# Substitutions in an antibody Fv against a peptidyl-prolyl cis-trans isomerase

The starting design was an antibody Fv that met its target, a peptidyl-prolyl cis-trans isomerase, mainly through the heavy chain.

Starting design: VH: QITLKESGPTLVKPTQTLTLTCTVSGFDLSPAKIHWIRQPPGKALEWLGVIYFNGYALYNAAFMSRLTITKDNSKNQVVLTMNNMDPVDTATYYCARSYELQPYLDYWGQGTLVTVSS VL: DIQMTQSPSSLSASVGDRVTITCKASQDIRRNLAWYQQKPGKAPKLLIYDASYRYTGVPDRFSGSGYGTDFTFTISSLQPEDIATYFCQQYYSYPWTFGQGTKLEIK

Target: MSQVKANDTVKVHYTGKLKANGQVFDTSAEREPLEAQLGQGALIPGFEKGLVDMKVNEKKTIEIPKEEAYGEVMKELFHKVPKDQLPGEIKPEVGMGLMAQNPDGTERQLRVAQVEDDHIIVDANHPLAGQDLVFELEVVGIN

The two are predicted to dock like this:
């Protein structure tokens, strides 16, 4: 039985959970296995690293620290936005998504994190930032 | 056995608020992402937004001043609210699912046509 | 926003023909591209994901290729049931965007 190596294409079933509370945030259980080539930067580093050396039909549970997943919650990705700078019809609520333009003209999504009297706090972090993860893995194919 | 079904009004007057409900069956809503996409008659599909496993929502900037997406995992429902409807918002509205590591949209609802006119 | 441009907008072909549709992204989307089939009055049906992977249950005559900005969708031998509109969609960055579609007809 070959083992997963760098640059292999693998088929893997997975269930991803937040380490902190066990909440499932992703699963392939009700879908096809994930098929991906390793070494292309397409997968979170800890997930890819956990696959190396696995054999077909092997099951493994791994913990991925946030540094090898979606990163730390970055304080510089929280922004204070005065309410008078919002479009007039917007009533900001926690969890509401907003779009902003970067200086280069590209767009990015923000989430309202807090609503205060004269301003809101928006969060540009990935929803999984700051989370250590647990993945239950099963390799079902190696190419 | 996996289904998504959009429900709500089929006729809305200009300036009114549209509320559509996507009801899912045959899979666990909680870890899934649910997207709303619309298709004006004879035109391309337009992505409206997505709701994440934890209730965090992202919206297309073109619509985000008028959109809210929420979910209730206990009811297997995702709700789209769109304020200040205009005749140009006439379209078939779809919900569809994806996952974080597998972002493609494999299952779509059948769609519901919403007509906005006086 | 990433613009997705399809060619051609419509296409007429005979049963058994090889059909090719192209999709160009306005910026690099790597392989984050899907192809859908949509028949009149129906929801889109996923055929190809990650540019080249065939979704489960999709016949072998459907295939996709490409990376970066230029993508190709192929039907190797057109069948009568393949009459539909076909469109691409990028999922590299939000907002997700769709091609305008290619209407495929049988001669």
């Amino acid at each position: 039985m070959s083992q997963v190596k760098a640059n292999d294409t693998v088929k893997v079933h997975y269930t991803g959970k937040l380490k902190a509370n066990g909440q499932v945030f992703d699963t392939s259980a009700e879908r096809e296995p994930l098929e991906a080539q390793l070494g292309q930067g397409a997968l979170i580093p800890g997930f890819e690293k956990g696959l190396v050396d696995m054999k077909v039909n092997e099951k493994k549970t791994i913990e991925i620290p946030k540094e090898e997943a979606y990163g730390e919650v970055m304080k510089e990705l929280f922004h204070k936005v005065p309410k008078d700078q919002l479009p007039g019809e917007i009533k900001p609520e926690v969890g509401m998504g907003l779009m902003a333009q970067n200086p280069d003209g590209t767009e990015r999504q923000l989430r309202v994190a807090q609503v205060e009297d004269d301003h809101i706090i928006v969060d540009a972090n990935h929803p999984l930032a700051g989370q250590d993860l647990v993945f239950e893995l099963e390799v079902v194919g190696i190419n | 056995q996996i289904t998504l079904k959009e429900s709500g009004p089929t006729l809305v007057k200009p300036t009114q608020t549209l509320t559509l409900t996507c009801t899912v069956s045959g899979f666990d809503l909680s870890p899934a992402k649910i997207h709303w996409i619309r298709q004006p008659p004879g035109k391309a599909l337009e992505w409206l937004g997505v709701i994440y496993f934890n209730g965090y929502a992202l919206y297309n900037a073109a619509f985000m001043s008028r959109l809210t997406i929420t979910k209730d995992n206990s009811k297997n429902q995702v709700v789209l609210t769109m304020n200040n409807m205009d005749p140009v918002d006439t379209a078939t509205y779809y919900c569809a699912r994806s996952y974080e590591l597998q972002p493609y949209l494999d299952y779509w609802g059948q769609g519901t046509l919403v007509t906005v006119s006086s | 926003d990433i613009q997705m441009t399809q060619s051609p907008s419509s296409l007429s072909a005979s049963v058994g023909d090889r059909v090719t549709i192209t999709c160009k992204a306005s910026q690099d989307i790597r392989r984050n591209l899907a192809w859908y089939q949509q028949k009149p009055g129906k929801a889109p049906k996923l055929l190809i994901y990650d540019a080249s992977y065939r979704y489960t249950g999709v016949p072998d005559r459907f295939s996709g290729s490409g990376y970066g900005t230029d993508f190709t969708f192929t039907i190797s031998s057109l069948q009568p049931e393949d009459i539909a509109t076909y469109f691409c969609q990028q999922y590299y960055s939000y907002p997700w965007t769709f091609g305008q579609g290619t209407k495929l007809e049988i001669k």

All structures were modeled, so every binding effect is a prediction, not a measurement. Numbering is sequential along each chain; binder residues are marked heavy or light, and unmarked residues belong to the target.

CDR-H3 lay against target Y14, D26 and the stretch from E30 to L34. CDR-H2 spanned F25, Q109, R111 and P127. CDR-H1 touched V24, F25 and E30, while CDR-L2 faced the acidic E32 and E35. This design was the first reference, the best so far, on which substitutions were made and judged.

## Step 1: heavy L58D

Heavy L58, in CDR-H2, rested against Q109 on a target strand. Variant heavy L58D had higher predicted affinity and became the reference.

The aspartate added a backbone hydrogen bond to Q109 and a salt bridge with R111. That charge pairing, impossible for leucine, probably outweighed the loss of contacts with E30 elsewhere.

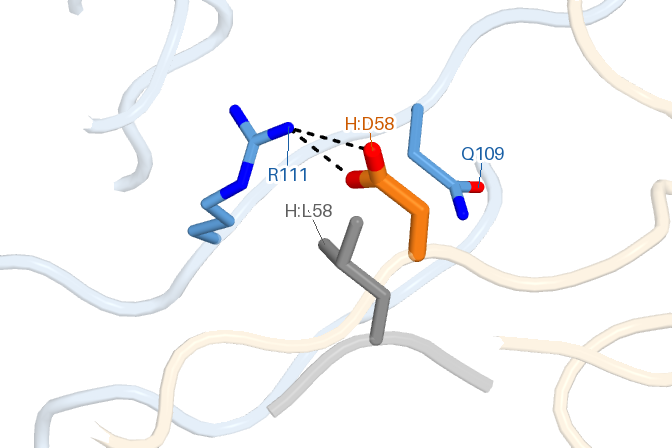
Heavy L58D beside target Q109 and R111, with the old side chain gray, the new one orange and target residues blue. The close-ups each come from a single predicted structure, whose polar contacts are dashed; the text goes by what most predictions agree on, which may be fewer bonds.

## Step 2: heavy Y56L and heavy A57F

In CDR-H2, heavy Y56 lay on R111 and P127, while heavy A57 only grazed G95, G97, Q109 and R111. The pair was expected to improve binding, and both substitutions were kept.

The pose shifted. Heavy L56 retained the tyrosine's partners and added G95. Heavy F57 covered E93, G95 and M96, with backbone hydrogen bonds to G95, G97 and R111. Glycines leave a strand's backbone exposed, which plausibly suited a flat ring.

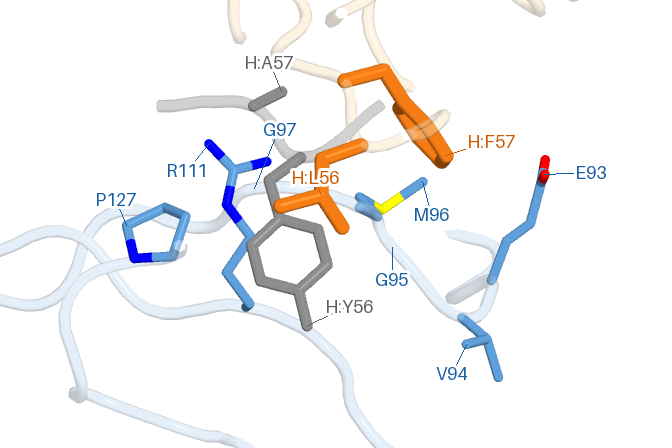
Heavy Y56L and A57F with target E93 through G97, R111 and P127.

## Step 3: heavy F53W and light Y53R

Heavy F53, in CDR-H2, contacted Q23, F25 and L128; light Y53, in CDR-L2, leaned on E35. For this pair, the predicted binding verdict was favorable, and both entered the reference.

The larger tryptophan also reached L18, and the arginine formed a salt bridge with E35. Fuller hydrophobic coverage, charge pairing or both could have contributed.

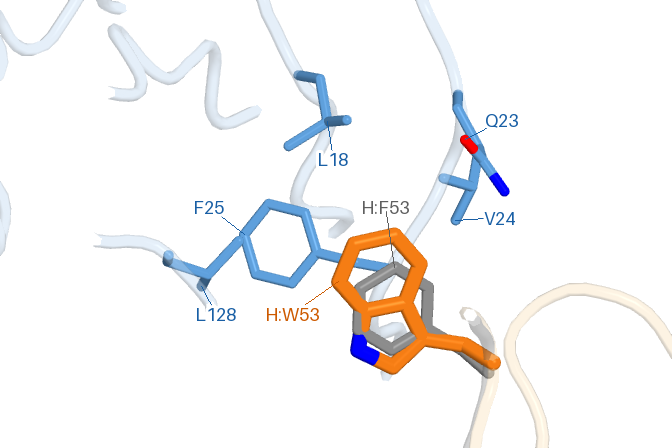
Heavy F53W with target L18, Q23, V24, F25 and L128.

## Step 4: heavy W53F and heavy Q102E

Heavy W53 covered L18, Q23, F25 and L128. Heavy Q102, in CDR-H3, touched L34 and hydrogen-bonded to R31 and the E32 backbone. The variant was predicted to lose a great deal of affinity and was dropped.

Phenylalanine no longer reached L18, and glutamate lost the E32 bond. Unlike an amide, a carboxylate cannot donate a hydrogen bond, and nearby target acids may have repelled it. The two effects were not separated.

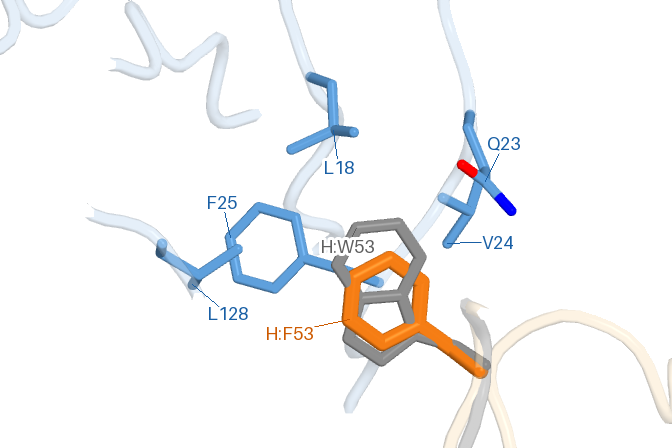
Heavy W53F with target L18, Q23, V24, F25 and L128.

## Step 5: heavy L56D and heavy E100L

Heavy L56 sat against G95, R111 and P127, and heavy E100, in CDR-H3, against D26. With these substitutions, predicted binding moved sharply downward, so the reference stood.

In a shifted pose, heavy D56 found no stable partner and heavy L100 met H79 instead of D26. Heavy Y52 also lost a hydrogen bond to R111. Either substitution may have unseated the loops; placing another acid near R111 did not guarantee a salt bridge.

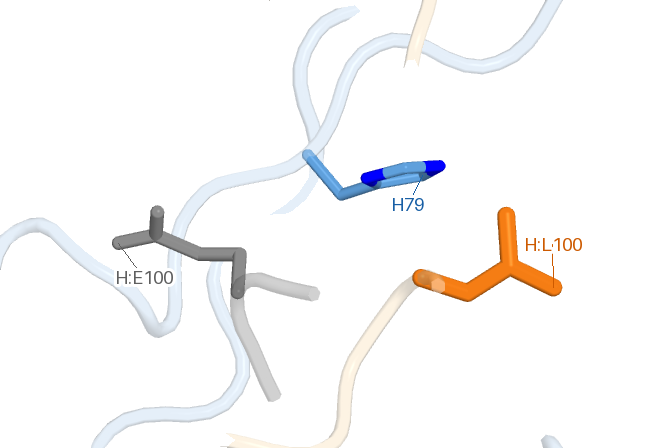
Heavy E100L with target H79, the old binder superimposed on the new pose.

## Step 6: heavy F57W and heavy L101M

Heavy F57 lay along the G95 strand, while heavy L101, in CDR-H3, contacted Y14 and D26. These substitutions were expected to weaken binding and were not kept.

Methionine additionally reached F47 and F135. Tryptophan covered the same residues as phenylalanine but lost the backbone bonds to G95 and G97. Its bulk may have disturbed that pairing, although it was not tested alone.

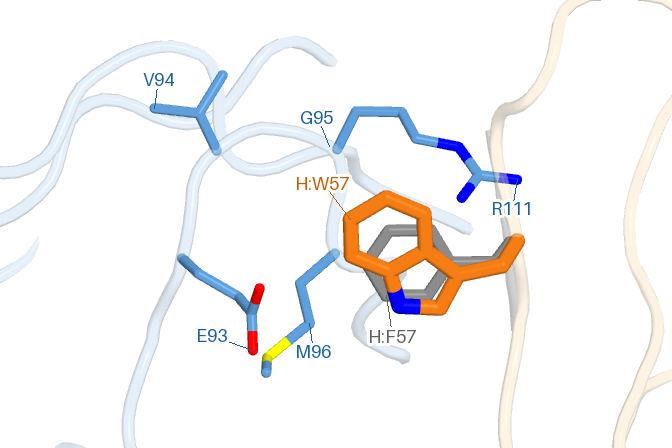
Heavy F57W with target E93 through M96 and R111.

## Step 7: light R53N and light Y55K

In CDR-L2, light R53 paired with E35 and light Y55 rested on E32. For this pair, the predicted verdict was neutral, leaving the reference unchanged.

Both new side chains only brushed those glutamates. Losing the salt bridge at no evident cost suggested that these light-chain contacts were secondary.

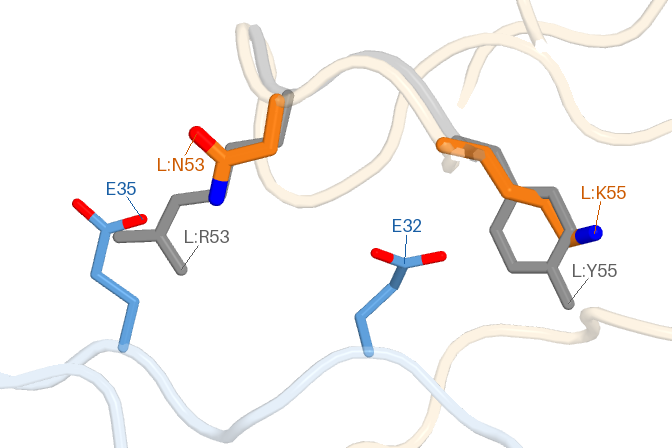
Light R53N and Y55K with target E32 and E35.

## Step 8: heavy F57A

Heavy F57 covered E93, G95 and M96 and made backbone bonds to G95, G97 and R111. The alanine variant was predicted to lose much of its affinity and was rejected.

Only the G97 bond survived at this position, and neighboring heavy L56 left P127. This single substitution isolated the ring's importance: it probably both buried surface and held CDR-H2 against the strand.

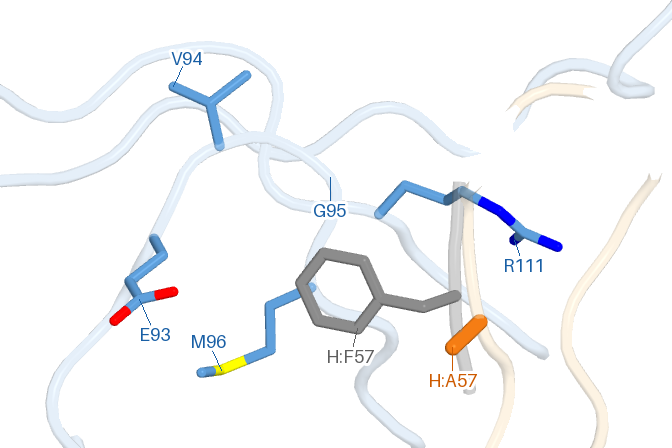
Heavy F57A with target E93 through M96 and R111.

## Step 9: light T56N

Light T56, in CDR-L2, hydrogen-bonded to E32. With asparagine there, predicted binding moved in neither direction appreciably, and threonine stayed.

The asparagine made only marginal contact with E32. The lost bond was probably worth little, as is common where water can replace a polar partner.

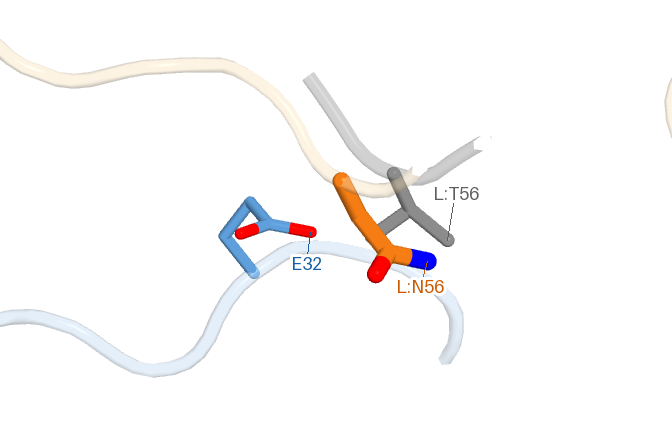
Light T56N with target E32.

## Step 10: heavy Y104K and heavy D106S

In CDR-H3, heavy Y104 lay against the target loop residues R31 and E32, and heavy D106 formed a salt bridge with R31. The variant had lower predicted affinity than the reference and was set aside.

Lysine paired with E32 but brought positive charge close to R31, while serine gave up the R31 salt bridge. Together they probably made the binder less hospitable to that arginine, which already sat near heavy R97.

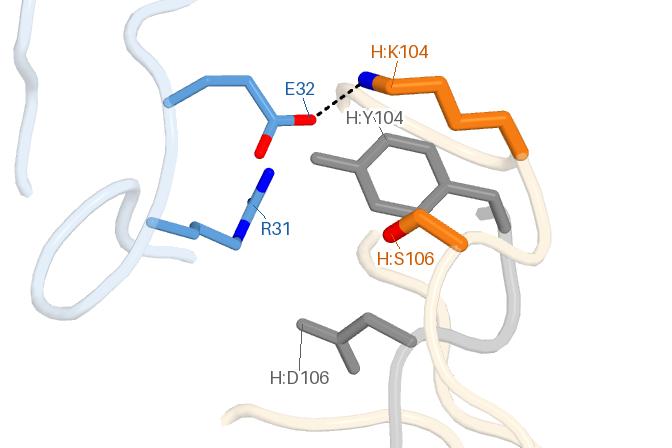
Heavy Y104K and D106S with target R31 and E32.

## Step 11: heavy P31A

Heavy P31, in CDR-H1, touched V24 and F25. Heavy P31A was expected to leave binding about as it was, and proline was retained.

Alanine kept V24 but lost F25, while heavy S30 gained a backbone hydrogen bond to Q23. These small changes may have offset each other.

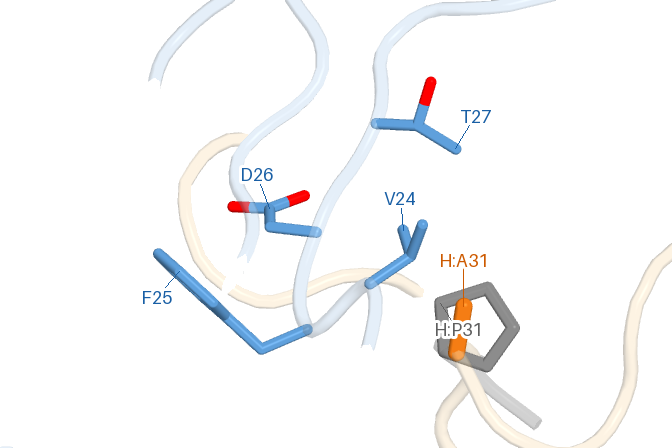
Heavy P31A with target V24 through T27.

## Step 12: heavy L101Y and light Y55A

Heavy L101 contacted Y14 and D26, with a backbone bond to the latter, and light Y55 contacted E32. Here the computed binding verdict was neutral, and neither substitution was adopted.

Heavy Y101 preserved the leucine's contacts, reached F135 and hydrogen-bonded to Y70; light A55 scarcely met E32. The site around heavy 101 apparently had room for a ring, though a gain there could have masked a light-chain loss.

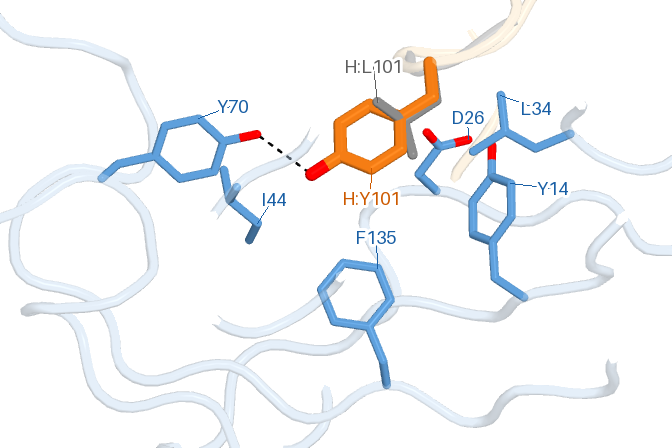
Heavy L101Y with target Y14, D26, L34, I44, Y70 and F135.

## Step 13: heavy W53F and heavy D58L

Heavy W53 occupied the patch around L18 and F25, while heavy D58 bonded to Q109 and paired with R111. Restoring both starting residues was predicted to cost a great deal of affinity, so the reference held.

Phenylalanine kept the tryptophan's partners this time, but leucine merely rested on Q109. The pose shifted, and heavy F57 lost its hold on G95. Losing the salt bridge was a likely contributor, consistent with step 1, though the smaller ring may also have mattered.

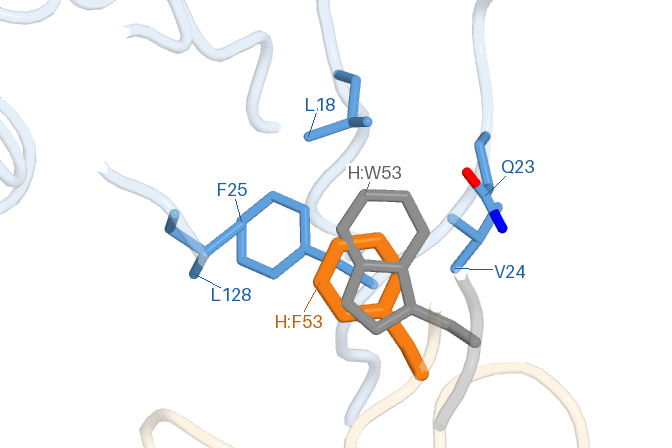
Heavy W53F with target L18, Q23, V24, F25 and L128.

## Step 14: heavy Y99W and light Y55N

Heavy Y99, in CDR-H3, lay on T27 and R31, and light Y55 on E32. The direction of predicted binding was steeply downward, and the pair was discarded.

Tryptophan kept the same partners, asparagine hardly reached E32, and heavy R97 lost its packing against R31. These contacts did not explain so large a drop. Earlier pairs had tolerated replacing light Y55, which cast suspicion on the tryptophan without isolating it.

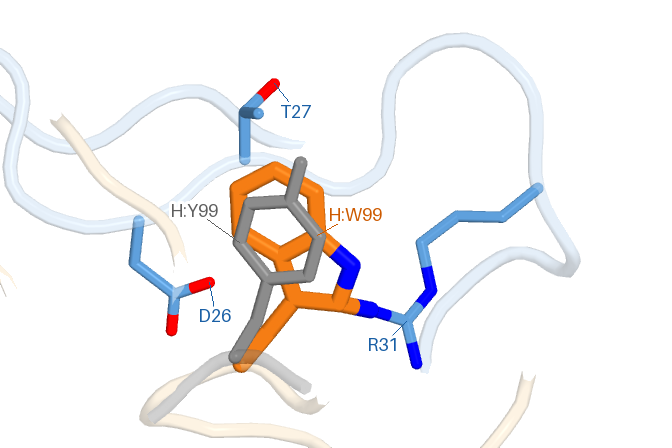
Heavy Y99W with target D26, T27 and R31.

## Step 15: heavy Q102Y

Heavy Q102 touched L34, made a backbone hydrogen bond to R31 and bonded to the E32 backbone. Variant heavy Q102Y had far lower predicted affinity than the reference and was not kept.

Tyrosine pressed against R31 and L34 and bonded to the backbones of E32 and L34, but the R31 bond disappeared. Contacts alone did not account for the size of the loss. Together with step 4, it suggested a preference for a slim, neutral amide.

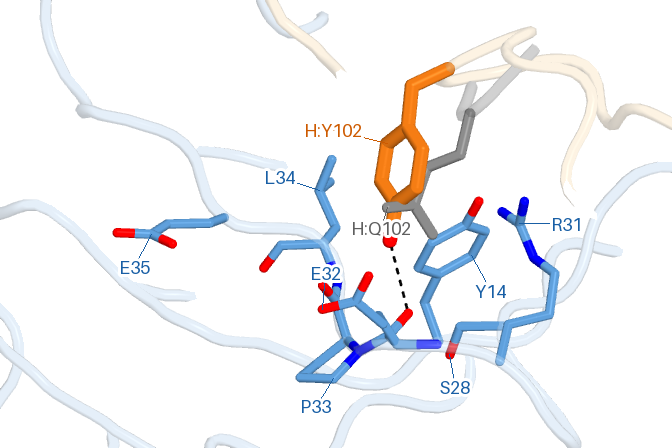
Heavy Q102Y with target Y14, S28 and R31 through E35.

## The resulting design

The best design was the reference set in step 3, carrying heavy F53W, Y56L, A57F and L58D, plus light Y53R. Its predicted binding was far better than the start's, and its interface was modeled with confidence.

Final design: VH: QITLKESGPTLVKPTQTLTLTCTVSGFDLSPAKIHWIRQPPGKALEWLGVIYWNGLFDYNAAFMSRLTITKDNSKNQVVLTMNNMDPVDTATYYCARSYELQPYLDYWGQGTLVTVSS VL: DIQMTQSPSSLSASVGDRVTITCKASQDIRRNLAWYQQKPGKAPKLLIYDASRRYTGVPDRFSGSGYGTDFTFTISSLQPEDIATYFCQQYYSYPWTFGQGTKLEIK

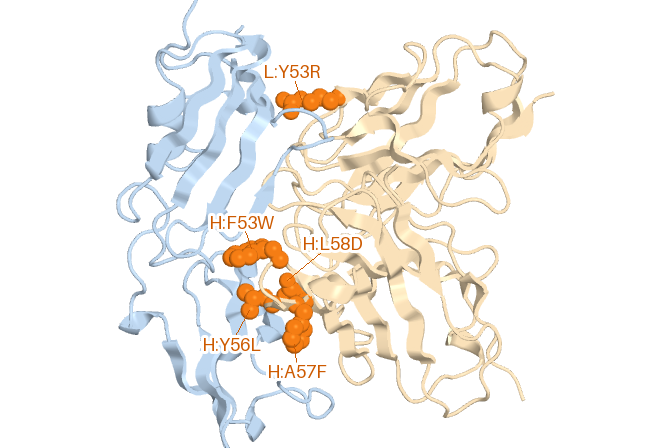
The whole final complex, with the target pale blue, the binder pale orange and side chains that differ from the start as orange spheres.

## What the predictions favored

The heavy chain carried the interface. In CDR-H2, the clearest preferences were phenylalanine at heavy 57, along the target's G95 strand, and aspartate at heavy 58, facing Q109 and R111. Tryptophan at heavy 53 and leucine at heavy 56 appeared to suit their largely nonpolar contacts, but were tested only in pairs.

In CDR-H3, the predictions favored glutamine at heavy 102 and, on paired evidence, tyrosines at heavy 99 and 104 with aspartate at heavy 106 around target R31. Heavy 31 and light 53, 55 and 56 seemed more permissive, and heavy 101 accommodated tyrosine in one pair.

The predictions argued most directly against removing the ring at heavy 57 or introducing tyrosine at heavy 102. Paired substitutions also cautioned against tryptophan at heavy 57 or 99, acids at heavy 56 or 102, leucine at heavy 100, and more positive charge beside target R31.